Scientist: The target is a Streptomyces protein of peptidase inhibitor family I36: MAGAWGVVGSAPAVSAEPGCEIRENSPHADWGGMSFPIDLYCTNTPGDVTSQSFFGSPVTGRMTKTTSWFVCWKIGAPHSGKNSVWYYTKGDEVVNNPGQQGWGYMPASALGTTKAPFPGLRKCSWG

The starting design is a 64-residue minibinder: SSEEEKKGWIAYLKMLEEMLKMIDKELKNAKDNGMSEEDVRELREFRKDVEEEYEYAKKKLGKL

A model of the two together, with the target as the first chain:
């Protein structure tokens, strides 16, 4: 990420964070059958999981765990982390839109890493 | 409600338009601001991501 929203450029290979790692053998599938062969397993603050990558969208799930998996990133609304990166995940509780099964987005500011997007995680294919 | 969902998407589209304006201003001033070639490339990639999100949001709103 660059410009007014902060810069997240290529960094030396020492960007790893304690409690955050890419896992290549942790496949997931969402409510629509989209497959994700790789995840980011990372510490996080509990919080809402929203249906879209902005806070005004419906809350679909709740993340009550403090270490969770995130399957892709996309841009969305700026947030307190001073970037626009959001991660697709599944909350451990369903809130609204039960057909979405708690899937949605959390802002990068909720994750226990300063890297956004975390190196090695794919961008979400739909945007 | 459908009406509240539309309001959320409209506000989001407005925010994305403002982001595009800010990025374009920054790109216009890139040389004067001493931006490296790598910084300019990253900002152009970010602009592409924001533009794709804008088009995505327009499609979502149009389906409501």
């Amino acid at each position: 990420m660059a410009g007014a929203w902060g810069v997240v450029g290529s960094a030396p290979a020492v960007s790893a964070e304690p409690g955050c790692e890419i896992r290549e053998n942790s496949p997931h599938a969402d409510w629509g059958g989209m497959s994700f062969p790789i995840d980011l397993y990372c510490t996080n603050t509990p919080g809402d999981v929203t249906s879209q990558s902005f806070f005004g969208s419906p809350v679909t799930g709740r993340m009550t765990k403090t270490t969770s998996w995130f399957v892709c990133w996309k841009i969305g609304a700026p947030h307190s982390g001073k970037n626009s990166v959001w991660y697709y995940t599944k909350g451990d509780e369903v809130v609204n839109n039960p057909g979405q099964q708690g899937w949605g987005y959390m802002p990068a500011s909720a994750l226990g890493t300063t890297k956004a997007p975390f190196p090695g995680l794919r961008k979400c294919s739909w945007g | 409600s459908s009406e509240e969902e539309k309001k959320g998407w409209i506000a989001y589209l407005k925010m994305l338009e403002e982001m595009l304006k800010m990025i374009d201003k920054e790109l216009k001033n890139a040389k004067d601001n001493g931006m490296s070639e790598e910084d300019v490339r990253e900002l152009r990639e970010f602009r592409k991501d924001v533009e794709e999100e804008y088009e995505y949001a327009k499609k979502k709103l149009g389906k409501l």

How does it sit?

Colleague: On the binder's first helix, Trp9, Tyr12, Met15 and Met19 cover target loops around Phe54 and Pro78. On its second, Phe46, Asp49 and Glu53 meet target Ile75. Binder Asp49 and Glu52 form salt bridges with target Lys123, and binder Glu53 with target Lys74. All structures and outcomes here are computed predictions, unverified by measurement.

Scientist: Each trial mutates the best binder so far, the working design. Which binds more tightly, the start or Y12F/E26S/E42V/L43S?

Colleague: The start, by a wide predicted margin. Binder Tyr12 loses the hydroxyl that could explain its hydrogen bond to target Ser53, and Leu43, which lay against target Ala2, becomes small and polar. The two glutamates had no stable contacts. The variant has no reliable placement, and no single mutation can be blamed.

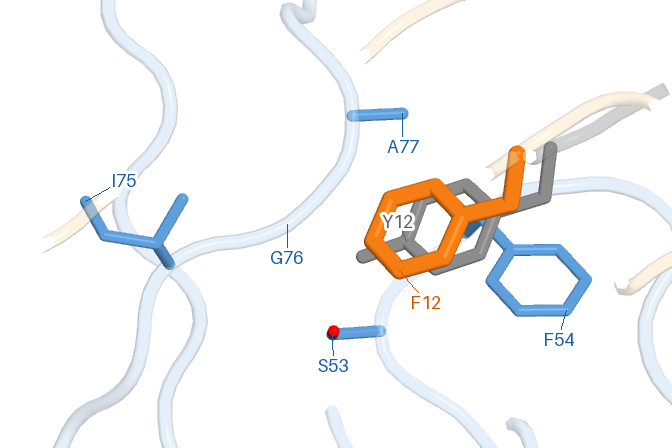
Y12F, old side chain gray and new orange, with target Ser53, Phe54, Gly76 and Ala77 in blue. Here and below, any dashes link polar atoms that lie close in one sampled model; a bond that most other predictions lack is treated as absent in the text.

Scientist: What does E53R do to binding?

Colleague: Decline, predicted to be steep. Binder Glu53 paired with target Lys74. Arginine puts a positive charge beside that lysine, probably replacing attraction with repulsion.

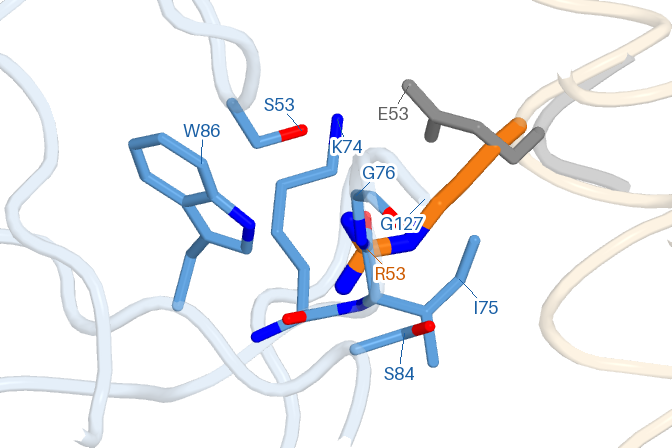
E53R overlaid on the earlier pose, near target Lys74 and Ile75.

Scientist: Is M19I/M22L/E26D/D39A an upgrade or a downgrade?

Colleague: A large predicted downgrade. Of these binder residues, only Met19 had a steady contact, with target Pro78. Shorter, branched isoleucine may fit it poorly, though the other mutations could matter too.

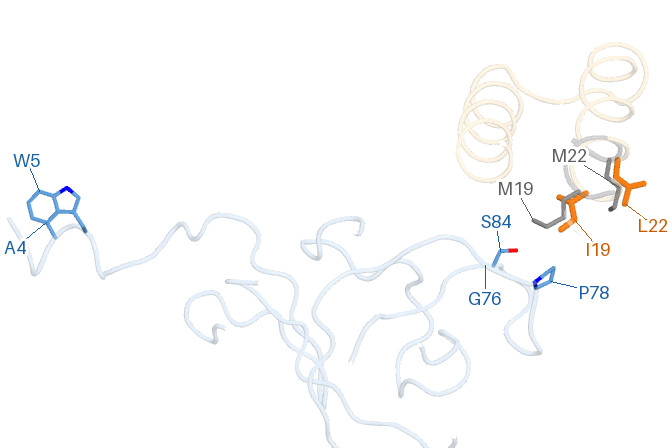
M19I/M22L with target Ala4, Trp5, Pro78 and Ser84.

Scientist: With E53L, is binding tightened or loosened?

Colleague: Greatly loosened, by the look of the prediction. Leucine could in principle still lean on target Ile75, but it cannot pair with target Lys74. That suggests losing the acid is costly even without arginine's repulsion.

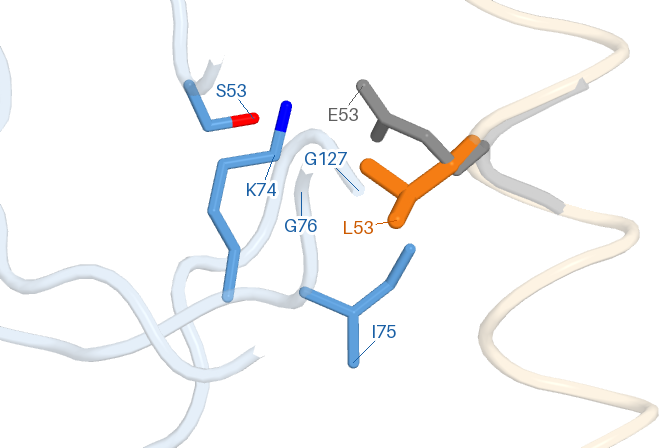
E53L overlaid on the earlier pose, near target Lys74 and Ile75.

Scientist: Compare E5Y/G8A/E45Q with the working design. Which binds more tightly?

Colleague: The variant is predicted to, and becomes the working design. Binder Glu5 had no regular partner, whereas Tyr5 rests on target Pro58. Binder Gly8 only grazed target Phe54, while Ala8 sits against target Gly56. Binder position 45 stays out of contact. Aromatic rings suit proline, and alanine favors a helix more than glycine does, so either could contribute.

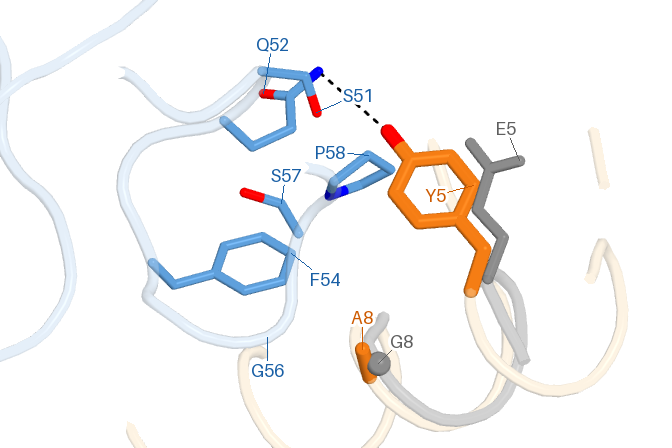
E5Y/G8A with target Phe54, Gly56 and Pro58.

Scientist: What is your word for the effect of A8K/M15I/K21A?

Colleague: Decline, and a large one as modelled. Lysine may be too long for the spot binder Ala8 fills against target Gly56, and isoleucine may not reproduce Met15's fit on target Ala77 and Pro78. Binder Lys21 had no lasting contact.

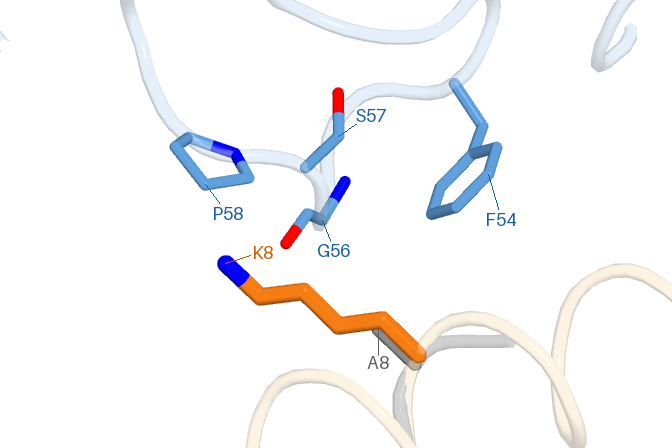
A8K overlaid on the earlier pose, near target Phe54, Gly56 and Pro58.

Scientist: Is A8K/F46K/G62A/K63S an upgrade or a downgrade?

Colleague: A severe downgrade is expected. Lysine again replaces the alanine by target Gly56, and another replaces the binder ring lying on target Ile75. Crowding and charge beside a nonpolar surface are both plausible causes. Binder positions 62 and 63 were not engaged.

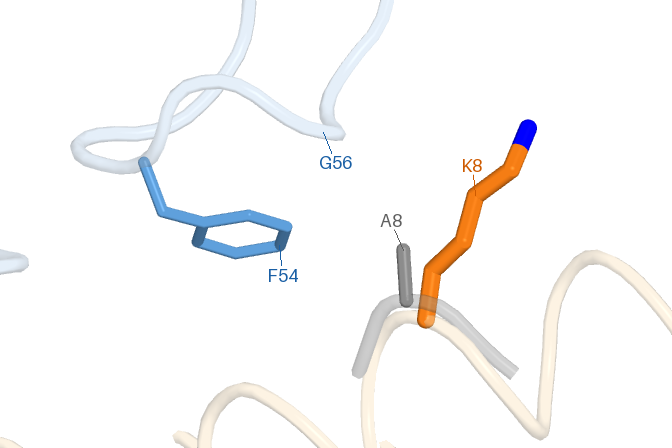
A8K overlaid on the earlier pose, near target Phe54 and Gly56.

Scientist: Does K14G tighten or loosen binding?

Colleague: Seemingly neither, in the prediction. Binder position 14 has no steady hold on the target with either residue, which may explain the tolerance. The working design keeps lysine.

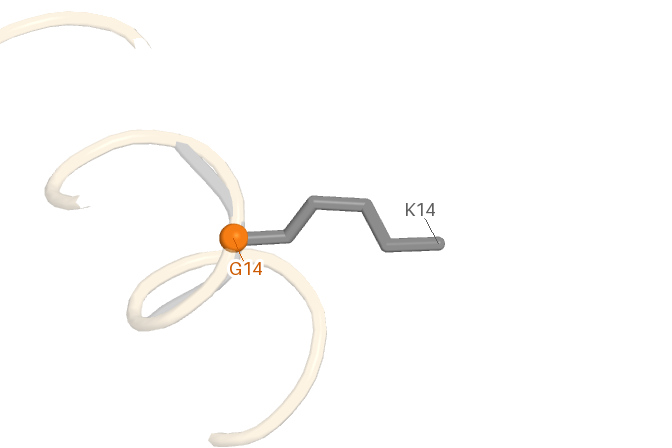
K14G, with the old binder overlaid on the new pose and no target residue close enough to draw.

Scientist: Which binds more tightly, W9V/Y12H/K14Y/F46Y or the working design?

Colleague: The working design, by far, as computed. Three binder rings change together: Trp9 on target Gln52 and Phe54, Tyr12 on target Phe54, Gly76 and Ala77, and Phe46 on target Ile75. Smaller or more polar replacements may weaken that packing, but the variant's position is too uncertain to tell.

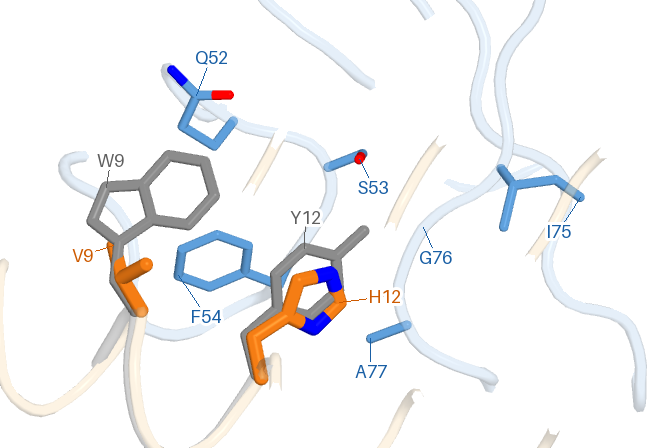
W9V/Y12H overlaid on the earlier pose, near target Gln52, Phe54 and Ala77.

Scientist: Sum up D49A/V50D/E53K/Y56E.

Colleague: Decline, a sharp one in the prediction. The binder loses acids that paired with target Lys123 and Lys74. It gains acids where Val50 brushed target Ile75 and Tyr56 brushed target Gln52, Lys74 and Trp126, apparently without compensation. Where a charge sits seems to matter.

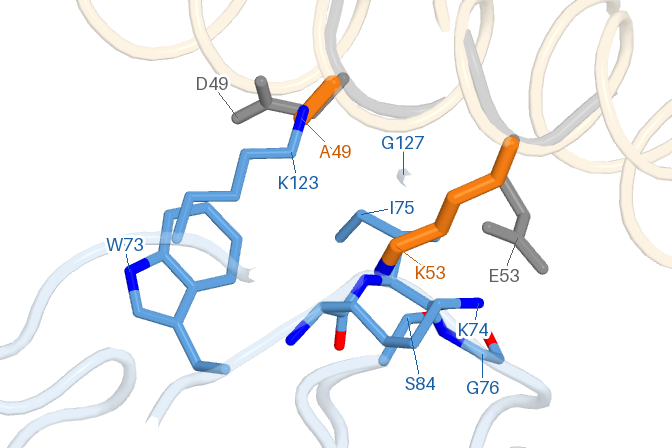
D49A/E53K overlaid on the earlier pose, near target Lys74, Ile75 and Lys123.

Scientist: Upgrade or downgrade for D49M/E52L/K60E?

Colleague: A major predicted downgrade. Both binder partners of target Lys123 become nonpolar, which probably leaves its charge unanswered. Binder Lys60, only lightly touching target Gln52, also reverses charge, so the cause is not isolated.

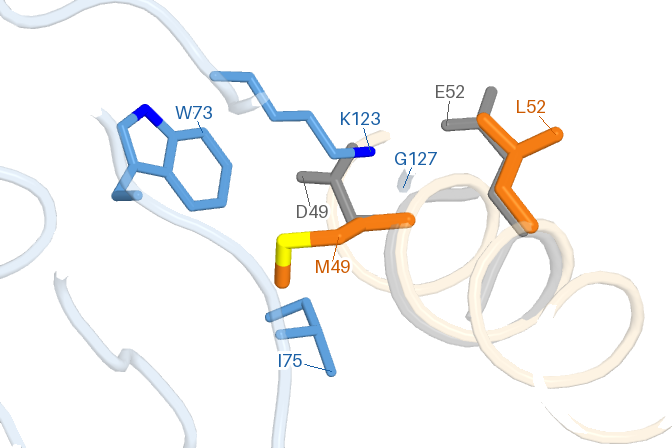
D49M/E52L overlaid on the earlier pose, near target Ile75 and Lys123.

Scientist: With K60L, is binding tightened or loosened?

Colleague: Tightened, going by the prediction, and the mutation is carried forward. Leucine only skims target Gln52, as lysine did, so that contact doesn't explain it. One turn away, binder Tyr56 gains contact with target Gly127; perhaps a nonpolar neighbor helps seat the ring.

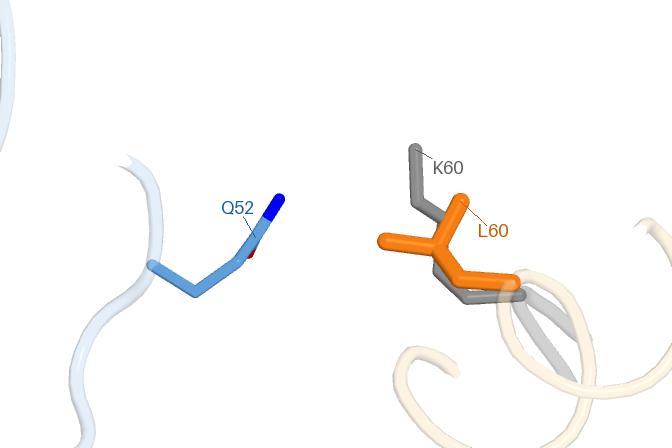
K60L with target Gln52.

Scientist: Compare Y12I/M19V/E53M/Y56W with the working design. Which holds more tightly?

Colleague: The working design is expected to, by a long way. The bridge to target Lys74 loses its acid, and the binder side chains on target Phe54 and Pro78 shrink. A bulkier ring also replaces binder Tyr56 beside target Trp126 and Gly127. Any of these could hurt.

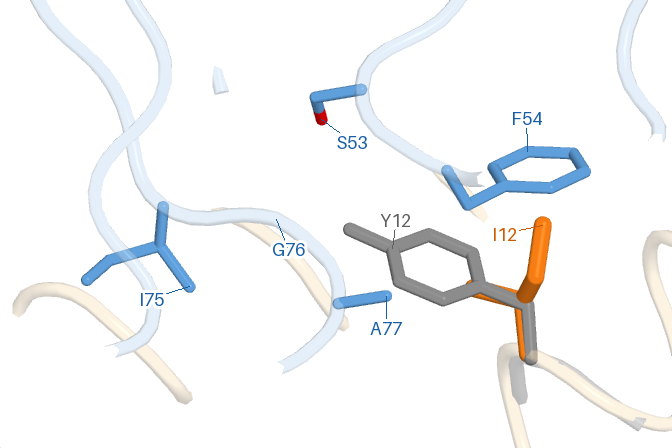
Y12I overlaid on the earlier pose, near target Phe54, Gly76 and Ala77.

Scientist: A verdict on E53K alone?

Colleague: Decline, computed to be large. As with arginine and leucine, no dependable binding arrangement emerges. All three lack the negative charge facing target Lys74, the likeliest shared cause.

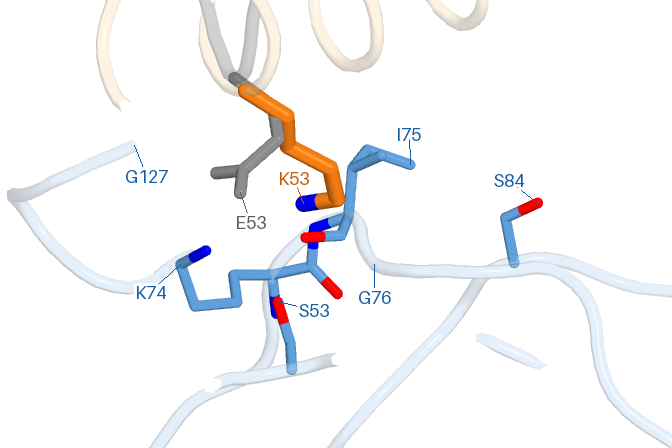
E53K overlaid on the earlier pose, near target Lys74 and Ile75.

Scientist: Is W9T/M22E/F46H/E51Q an upgrade or a downgrade?

Colleague: A predicted upgrade, and the new working design. Binder Thr9 keeps tryptophan's contact with target Phe54 but gives up target Gln52, which now hydrogen-bonds to binder Tyr5 and Tyr56. Removing the bulky ring may let those tyrosines approach, though no trial separates the four mutations. Binder Tyr56 leaves target Gly127, and His46 only grazes target Ile75, where phenylalanine packed. Binder positions 22 and 51 remain unengaged.

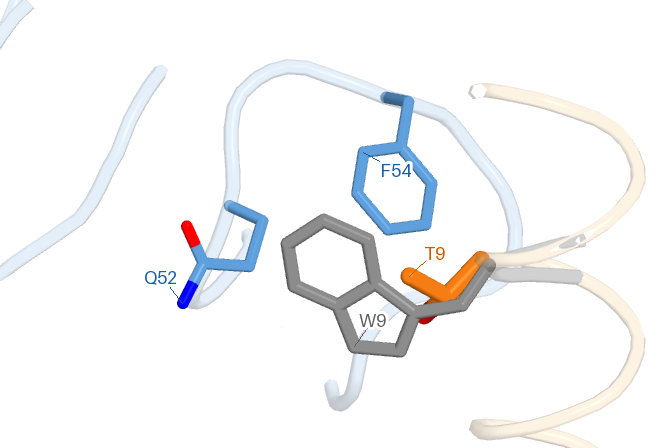
W9T with target Gln52 and Phe54.

Scientist: Does Y5F/Y12H/E52W tighten or loosen binding?

Colleague: It loosens it considerably, as modelled. Binder Phe5 and His12 keep their predecessors' packing partners, but Phe5 cannot hydrogen-bond to target Gln52. Binder Trp52 trades the bridge to target Lys123 for a faint touch on target Gly127. Those polar losses may outweigh binder Glu53's new hydrogen bond to target Ser53 and contact with target Gly76.

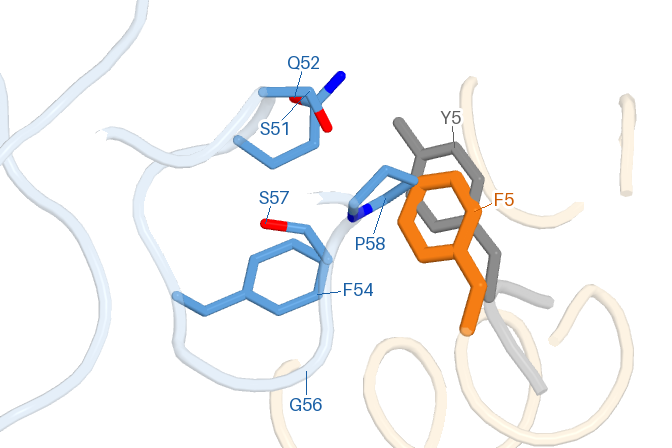
Y5F with target Gln52, Phe54, Ser57 and Pro58.

Scientist: Which binds more tightly, L60I or the working design?

Colleague: Neither; the predictions look equivalent, so leucine stays. Binder Leu60 by now lies against target Gln52 and Phe54, and isoleucine keeps only the former. Binder Tyr56 loses its hydrogen bond and packing with target Gln52 but reaches target Gly127, while binder Glu53 gains a hydrogen bond to target Ser53. The changes may cancel.

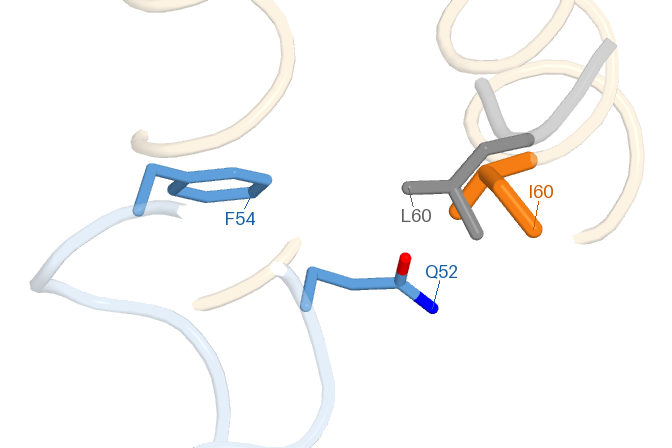
L60I with target Gln52 and Phe54.

Scientist: Describe the effect of Y5H/H46L/E53S/Y56Q.

Colleague: Decline, predicted to be severe. Both binder tyrosines bonded to target Gln52 go, as do the histidine near target Ile75 and the acid facing target Lys74. Judging by the single mutations, losing that acid could be enough.

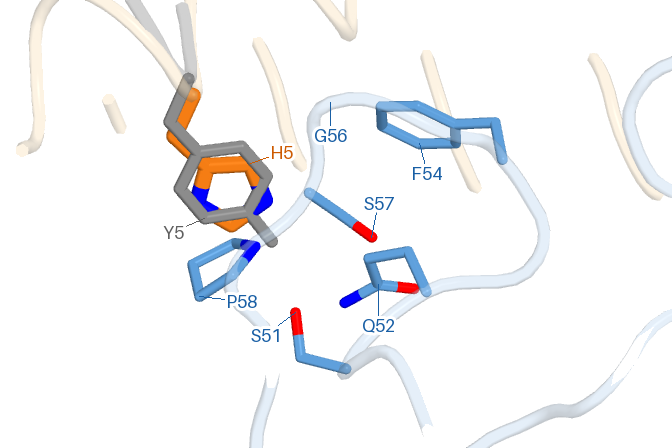
Y5H overlaid on the earlier pose, near target Gln52, Phe54 and Pro58.

Scientist: Is I10T an upgrade or a downgrade?

Colleague: Neither; a sideways move in predicted binding, and it is not kept. Neither side chain steadily meets the target. Binder Tyr56 loses its packing against target Gln52, with little apparent cost.

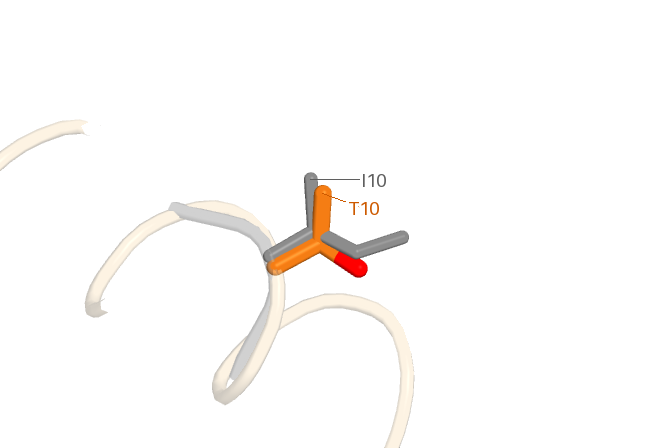
I10T, with no target residue close enough to draw.

Scientist: Which design is best overall?

Colleague: The one carrying E5Y/G8A/W9T/M22E/E45Q/F46H/E51Q/K60L. Its interface is confidently modelled, and it is predicted to bind far better than the start: SSEEYKKATIAYLKMLEEMLKEIDKELKNAKDNGMSEEDVRELRQHRKDVQEEYEYAKKLLGKL

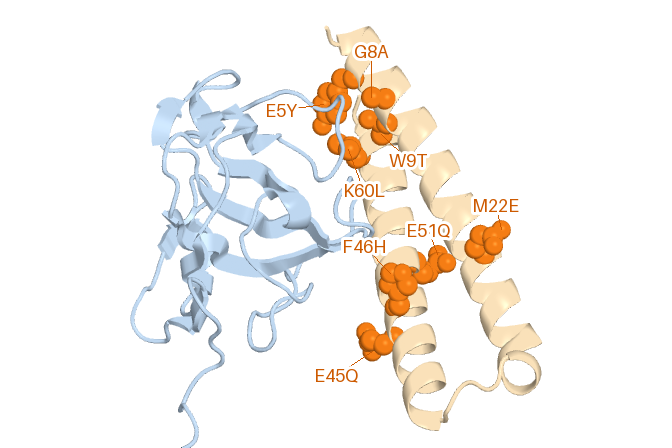
The final complex, target pale blue and binder pale orange, with side chains that differ from the start as orange spheres.

Scientist: So what does this target want from a binder?

Colleague: The predictions favor acids on the binder's second helix: Glu53 for target Lys74, and Asp49 and Glu52 for target Lys123. Glu53 has the clearest support, from single mutations. Binder Asp49, Val50 and Glu53 also cover target Ile75.

They also favor close packing over the target's loops. Binder Tyr12 spans target Phe54, Gly76 and Ala77, with flexible Met15 and Met19 on target Pro78. Binder Tyr5 and Tyr56 offer rings to target Pro58 and Trp126, respectively, and hydrogen bonds to target Gln52. Around target Phe54, the binder does well with small Ala8 and Thr9 and nonpolar Leu60, for which isoleucine serves about equally.

They argue against replacing binder Glu53. Less certainly, since the mutations came in groups, they also disfavor lysine at binder position 8, replacing Tyr12, branched substitutes for Met15 or Met19, and removing the acids facing target Lys123.